Designing a minibinder against a putative quinol monooxygenase

Our target was a putative quinol monooxygenase from Microbacteriaceae, or possibly one domain of it. Its sequence was: MPTEIITLTVQPGRRAEFLQKVAETGPAYLAQPGVQSARFFTQIDDDDSVLGVIDWASKADLEAAVASPAGQSFLGAIGPLLAGAPAMRLGEAVPA

The site ran from a helical surface across a loop to a neighboring strand. The binder was a helical miniprotein of 88 residues, and it began as: SEDEDEETEEERRLRRRLVRLLRRIVRILREIIRRFDDDELERMLRQLEAAIDEFAGERERYKQIYYSTIAKSQLRDIIRKLIRKIRR

Backbone model:
Amino acid sequence: MPTEIITLTVQPGRRAEFLQKVAETGPAYLAQPGVQSARFFTQIDDDDSVLGVIDWASKADLEAAVASPAGQSFLGAIGPLLAGAPAMRLGEAVPA
Amino acid sequence: SEDEDEETEEERRLRRRLVRLLRRIVRILREIIRRFDDDELERMLRQLEAAIDEFAGERERYKQIYYSTIAKSQLRDIIRKLIRKIRR
């Protein structure tokens, strides 16, 4: 089960607007098949950054969700508010 | 497991064509935007260029989709803003 870790750098002063777009379009994207859990965070020591952690059932589900109408709507809504390309990583959990 | 599907030659060719088209569009937009002396439009264009560059260099399919979708949305906003400025 891959975990997607995302850092989204937002244009200065636009984080509240960014979060509103996430609230409007994110639920449909995060309801796509294979989303096991999802959490977004405002970064404490960087006013322009939002962090995301999404657990997927499979990498194929992630790819399908991103390509879906809901995923395209979400990315299309937030894209104009970004200051740079998202930093995205996939990992597998290490049993603790 | 299936961590990454390889691009077919046709998919690679199409991606390269899209990148070339997007870069041509950026060059045209840069010339148009210079006439308006608008700092926001110039910033939006630089952001679009960055997204295109990430798309062009990315091997992971899900990231390619992320970057191309972001680039498309940024391009749409630039065009909308330009249309509004031209109509004035």

Every structure and outcome here came from computation, with nothing measured at the bench.

At the start, the binder's third helix lay along the site, setting Y62, Y66, Y67 and I70 against a largely nonpolar surface that included target L62, V66, L75, L82, P86 and M88. Its second helix met target Q11 and the loop around A83. A script chose the changes, all in the binder, and each variant was built on and compared with the best design so far, the current lead.

We began with R43->Q and E60->M. R43, in the second helix, had hydrogen-bonded to target Q11 near the like charge of target R14, while E60, in a loop, had formed a salt bridge with target K59. The variant showed poorer predicted binding and was dropped. Q43 kept the hydrogen bond, M60 had no steady partner, and binder Q47 lost its own bond to target Q11. With several contacts shifting, no single cause stood out.

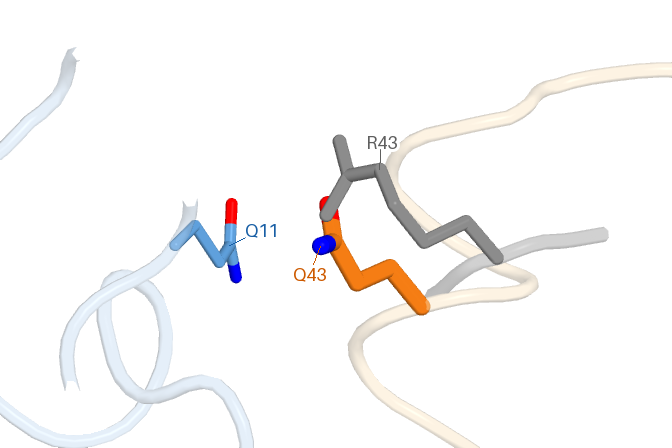
R43->Q is shown beside target Q11, with the old side chain gray, the new one orange and the target blue. Only one of the repeated predictions is pictured each time, with dashes for its possible hydrogen bonds; some don't hold up in repeat predictions, and the text doesn't count them.

Next came E60->G and S73->N. E60 had paired with target K59, and S73, in the third helix, had rested against target G76 and P80. In the model, the pair appeared to compromise binding severely, so the lead stood. No reliable bound arrangement emerged. Glycine may have loosened the loop, or asparagine may have been too large where the target's glycine let the helices approach closely.

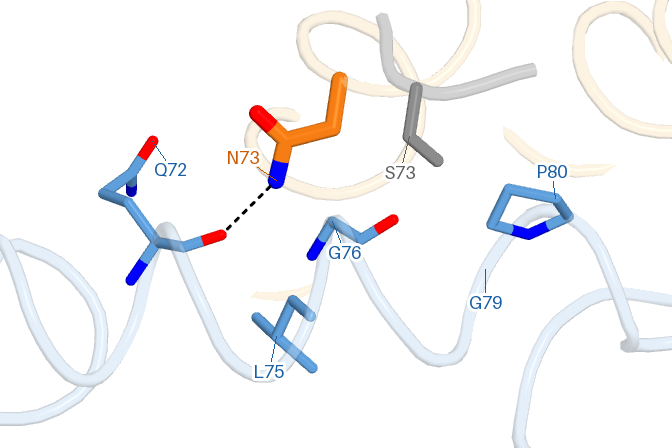
S73->N is shown with target Q72, L75, G76, G79 and P80.

The third variant combined I70->K and D77->E, both in the third helix. I70 had nestled against target G79, L82 and P86, and D77 against target P80. Owing to these changes, the modelled complex weakened greatly, and neither was kept. The binder could not be placed with confidence. Lysine was the likelier culprit, since burying a charge among nonpolar groups strips away its water without supplying a partner.

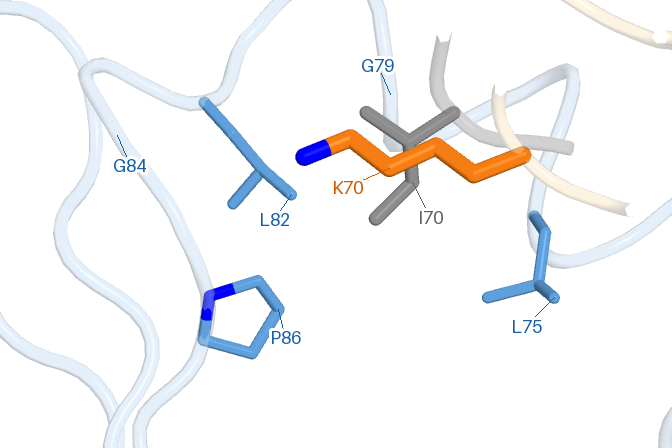
I70->K is shown among target L75, G79, L82 and P86.

On the same helix, we assessed I65->W and R76->K. I65 had touched target V66 and A67, and R76 had hydrogen-bonded to the backbone of target G76. The computed verdict was a large loss, leaving the lead in place. W65 met target A67 and Q72 but left V66, and K76 held no lasting contact. Either the bulky ring or the missing hydrogen bond could have been responsible.

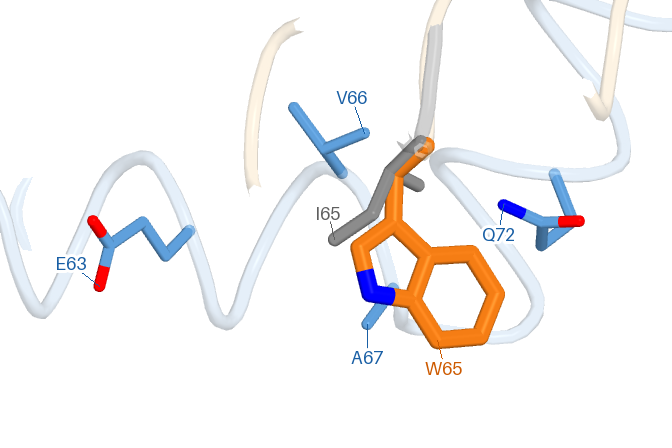
I65->W is shown with target E63, V66, A67 and Q72.

Then came E60->D with S73->N, again altering the partner of target K59 and the serine against target G76 and P80. Following these changes, the binder was predicted to bind far more weakly, and the variant was discarded. It found no convincing placement, although position 60 kept its charge this time. That pointed toward the shared asparagine, though it was never tried alone.

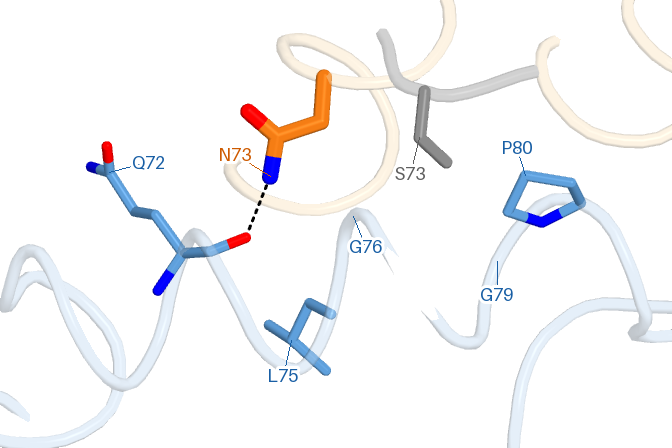
S73->N is shown facing target G76, G79 and P80.

The sixth variant carried R43->E and Y66->T. R43 had bonded to target Q11. Y66, central to the interface, had covered target V66, L75 and M88 and hydrogen-bonded to target E4 and Y29. This variant showed much poorer predicted binding and was set aside. Its position on the target was uncertain, plausibly because threonine could not fill the space of an aromatic ring, though the charge reversal may have contributed.

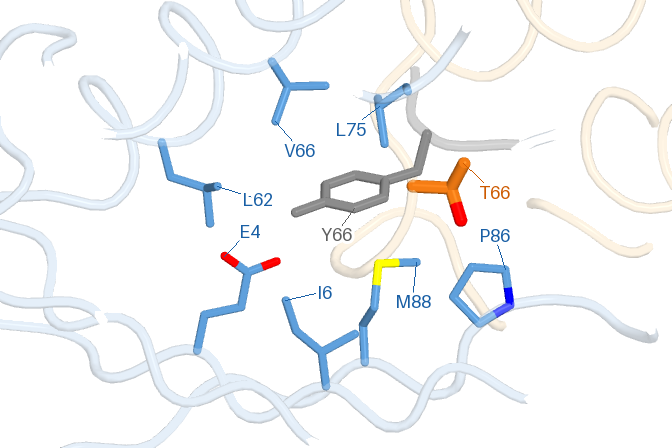
Y66->T, laid onto the earlier design's pose, is shown with target E4, V66, L75 and M88.

We turned to A50->D and Y62->W. A50, in the second helix, had no regular partner, while Y62, early in the third, had lain against target L62, E63, M88 and L90. By the calculation, the pair appeared to boost binding, and this became the current lead. W62 kept those neighbors and reached target E4, while D50 just grazed target A85. The broader ring probably covered the patch more fully, although the two changes were not separated. The gain came even though binder Y66 lost its hydrogen bonds.

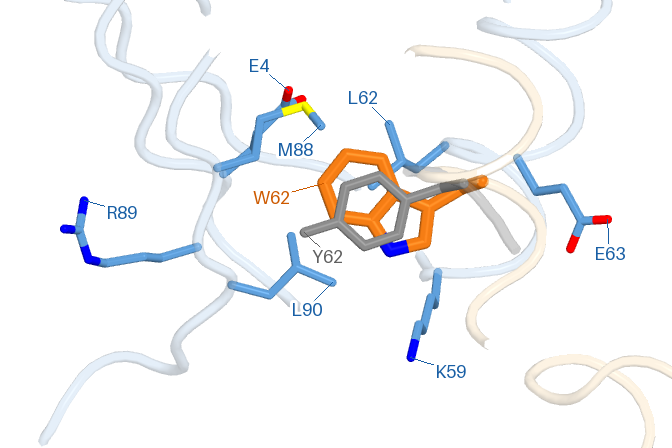
Y62->W is shown among target E4, L62, E63, M88 and L90.

On that lead came Y66->V and I70->G. Y66 had been touching target I6, V66, L75, P86 and M88, and I70 target G79, L82 and P86. With these changes, the predicted complex weakened sharply, and both were rejected. No dependable binding geometry remained. Shrinking side chains on successive helical turns probably hollowed out the nonpolar center, and glycine may also have destabilized the helix.

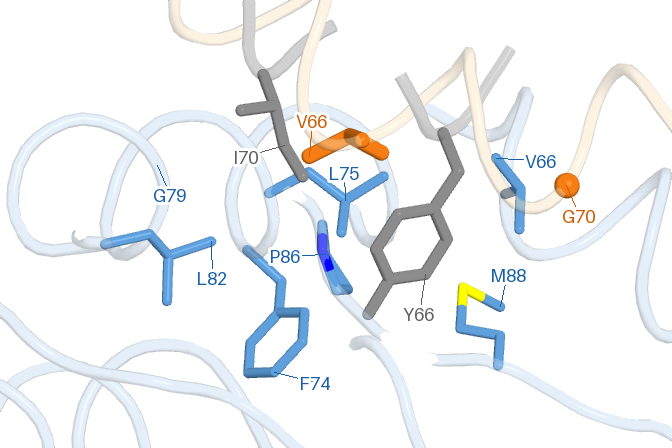
Y66->V and I70->G are shown with target V66, L75, L82, P86 and M88.

We next evaluated Q47->N and K63->R. Q47, in the second helix, had bonded to target Q11 and touched A83, while K63, in the third, had bonded to the backbone of target M88. The verdict was a predicted gain, and both joined the current lead. N47 traded target Q11 for a hydrogen bond to the L82 backbone, and R63 preserved the M88 bond. The shorter amide may have suited the target loop better, but the credit belonged to the pair.

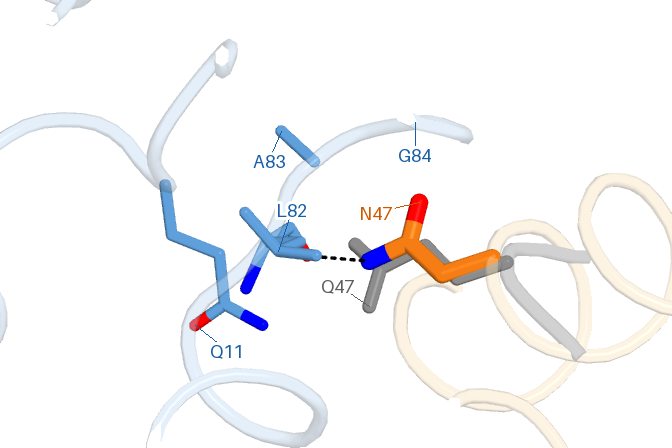
Q47->N is shown beside target Q11, L82, A83 and G84.

The tenth variant introduced N47->F and I65->M. N47 had held the backbone of target L82, and I65 had leaned on target V66 and A67. Afterward, the binder was expected to bind much more weakly, so the lead stayed. F47 spread over target L82, A83 and G84 without the hydrogen bond, M65 extended to target Q72, and binder Q74 lost hold of target G79. Added bulk at either position may have disturbed the fit.

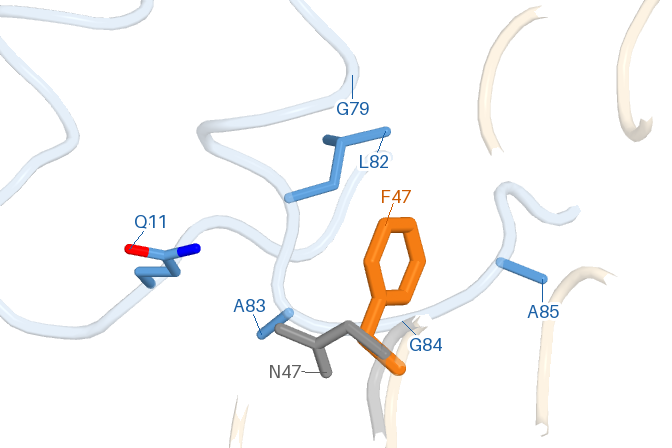
N47->F is shown with target Q11, L82, A83 and G84.

Then we had S1->E and Q74->H. S1, at the binder's tip, had no stable target contact, while Q74, in the third helix, had touched target G79 and bonded to its backbone. The variant showed far poorer computed binding and was not retained. E1 remained unengaged, and H74 kept the bond but leaned on target P80 instead. A rigid ring may have fitted awkwardly, though the contacts hardly explained so large a drop.

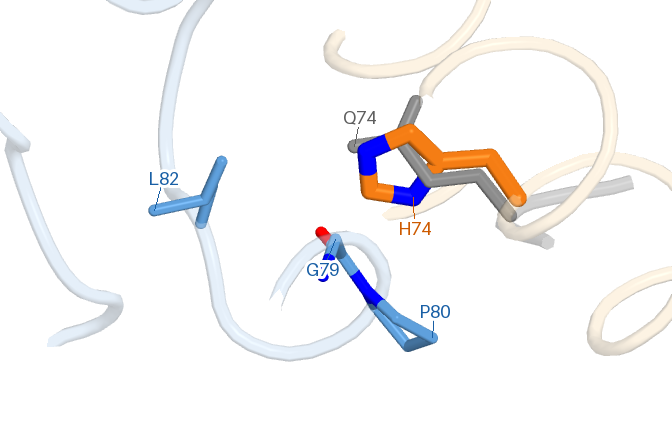
Q74->H is shown beside target G79, P80 and L82.

Another variant paired A51->V with Q74->M. A51, in the second helix, had made no persistent contact, and Q74 had its bond to target G79. According to the prediction, these changes appeared to improve binding, making this the current lead. V51 reached target G84 and A85, while M74 gave up the hydrogen bond and lay against target G79 and L82. Together they plausibly gave the target loop a snugger nonpolar covering.

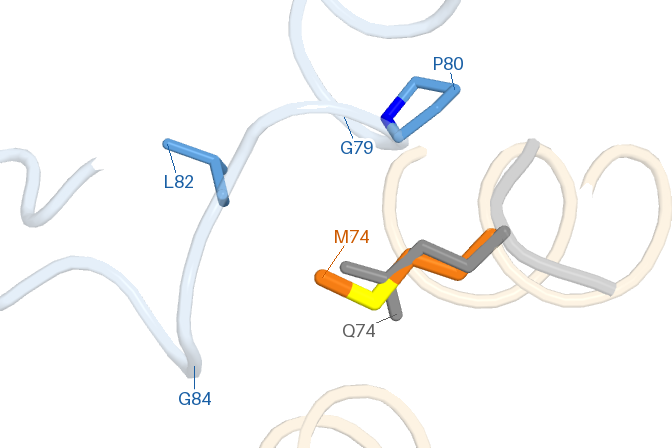
Q74->M is shown with target G79, P80, L82 and G84.

From there we tried E60->V and D77->E, replacing the partners of target K59 and P80, respectively. With these changes, the modelled complex held about as well as before, and the lead was unchanged. V60 lost the salt bridge, while E77 still met target P80. That bridge seemed dispensable, perhaps because binder D5 also paired with target K59 in this lead.

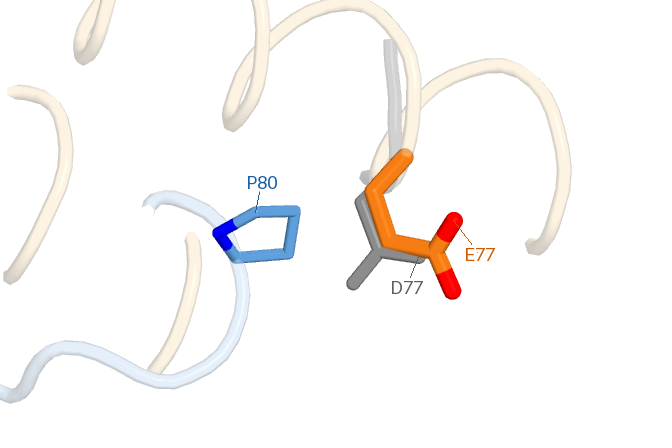
D77->E is shown next to target P80.

Next we assessed D5->Q and I70->F. D5, in the opening loop, had formed that salt bridge with target K59, and I70 had sat against target L75, L82 and P86. The computed verdict was a loss, and neither carried forward. Q5 touched K59 without the charge pairing. F70 added target I78 and G79, but binder V51, I65 and Y66 each lost some contact. The ring may have displaced its neighbors, although the lost charge could also have mattered.

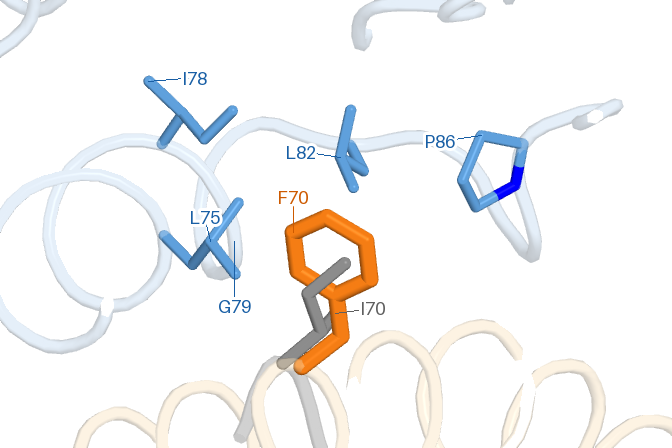
I70->F is shown among target L75, I78, G79, L82 and P86.

E60->V then returned, this time with D77->S, again where the lead met target K59 and P80. Following these changes, the binder was predicted to bind about as strongly as before, and the lead remained. V60 had no steady partner, S77 still touched target P80, and binder Y67 lost its bond to the backbone of target P86. Position 77 apparently needed no negative charge to rest against proline.

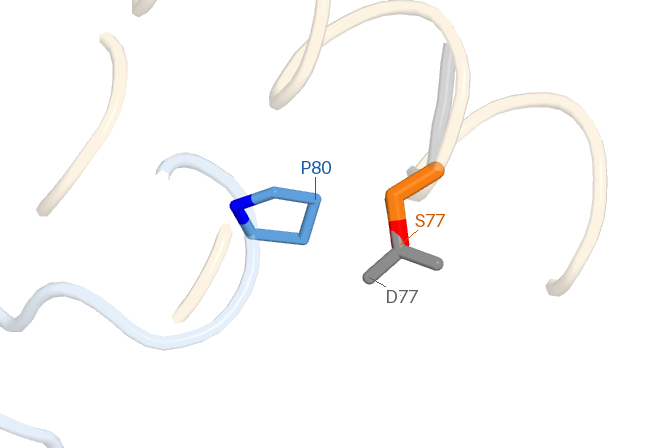
D77->S is shown next to target P80.

The sixteenth variant made I65->D and K72->F in the third helix. I65 had contacted target V66 and A67, while K72 had only brushed target Q72. It showed essentially unchanged predicted binding and did not replace the lead. D65 skimmed target V66, A67 and Q72, and F72 found no lasting partner. The isoleucine's contacts thus seemed to contribute little, unless the two changes offset each other.

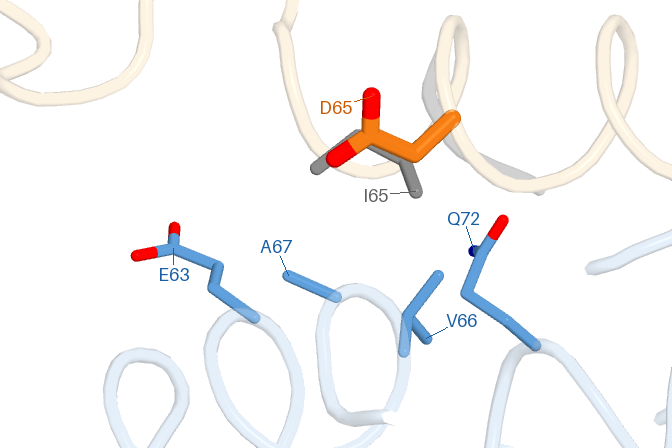
I65->D is shown with target E63, V66, A67 and Q72.

We also tried D5->E and V51->S. D5 had paired with target K59, and V51 had covered target G84 and A85. In the model, the changes appeared to compromise binding, and the lead stood. E5 kept the salt bridge, but S51 scarcely reached target A85. Binder D50 lost its contact with target G84 and its bond to the A85 backbone, and binder W62 lost target E4. The small polar serine was the likelier cause, leaving the loop less well covered.

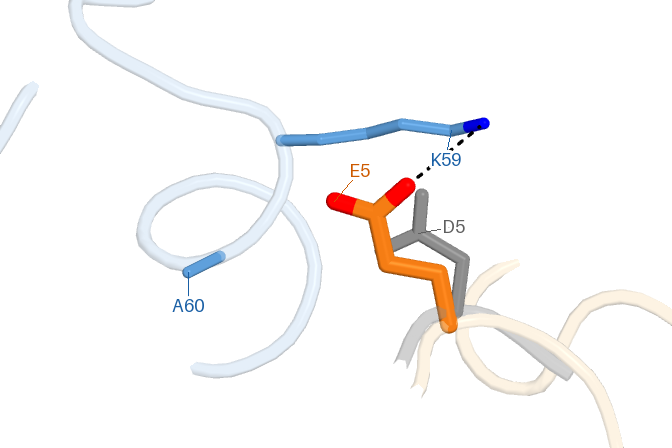
D5->E is shown beside target K59 and A60.

The best design overall therefore carried Q47->N, A50->D, A51->V, Y62->W, K63->R and Q74->M. It was predicted to bind far better than the start, with a confidently modelled interface, and its sequence was: SEDEDEETEEERRLRRRLVRLLRRIVRILREIIRRFDDDELERMLRNLEDVIDEFAGERERWRQIYYSTIAKSMLRDIIRKLIRKIRR

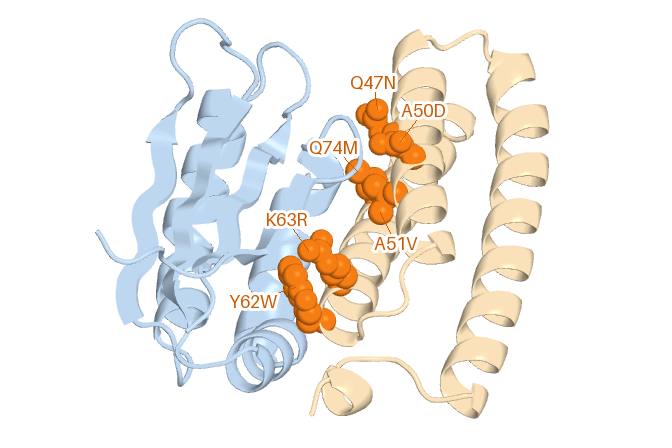
The whole final complex is shown with the target pale blue, the binder pale orange and the side chains that differ from the start as orange spheres.

So what did this target want? The predictions favored a nonpolar face on the binder's third helix, with tryptophan at 62 over target L62, M88 and L90, tyrosine at 66 and isoleucine at 70 over target L75 and P86, and flexible methionine at 74 beside target L82. Binder Y67 and T69 also sat in the interface but were never varied. Around that center, they favored asparagine at 47, aspartate at 50 and arginine at 63, each bonding to target backbone, with valine at 51 against the target loop and a small serine at 73.

Binder positions 60 and 77 looked more forgiving. The predictions went against variants that shrank 66 or 70, put a charge or a ring at 70, put histidine at 74 or serine at 51, or added bulk at 47, 65 or 73. Because the changes came in pairs, each preference remained an inference, but together they favored a closely fitted nonpolar center bordered by hydrogen bonds to the target's backbone.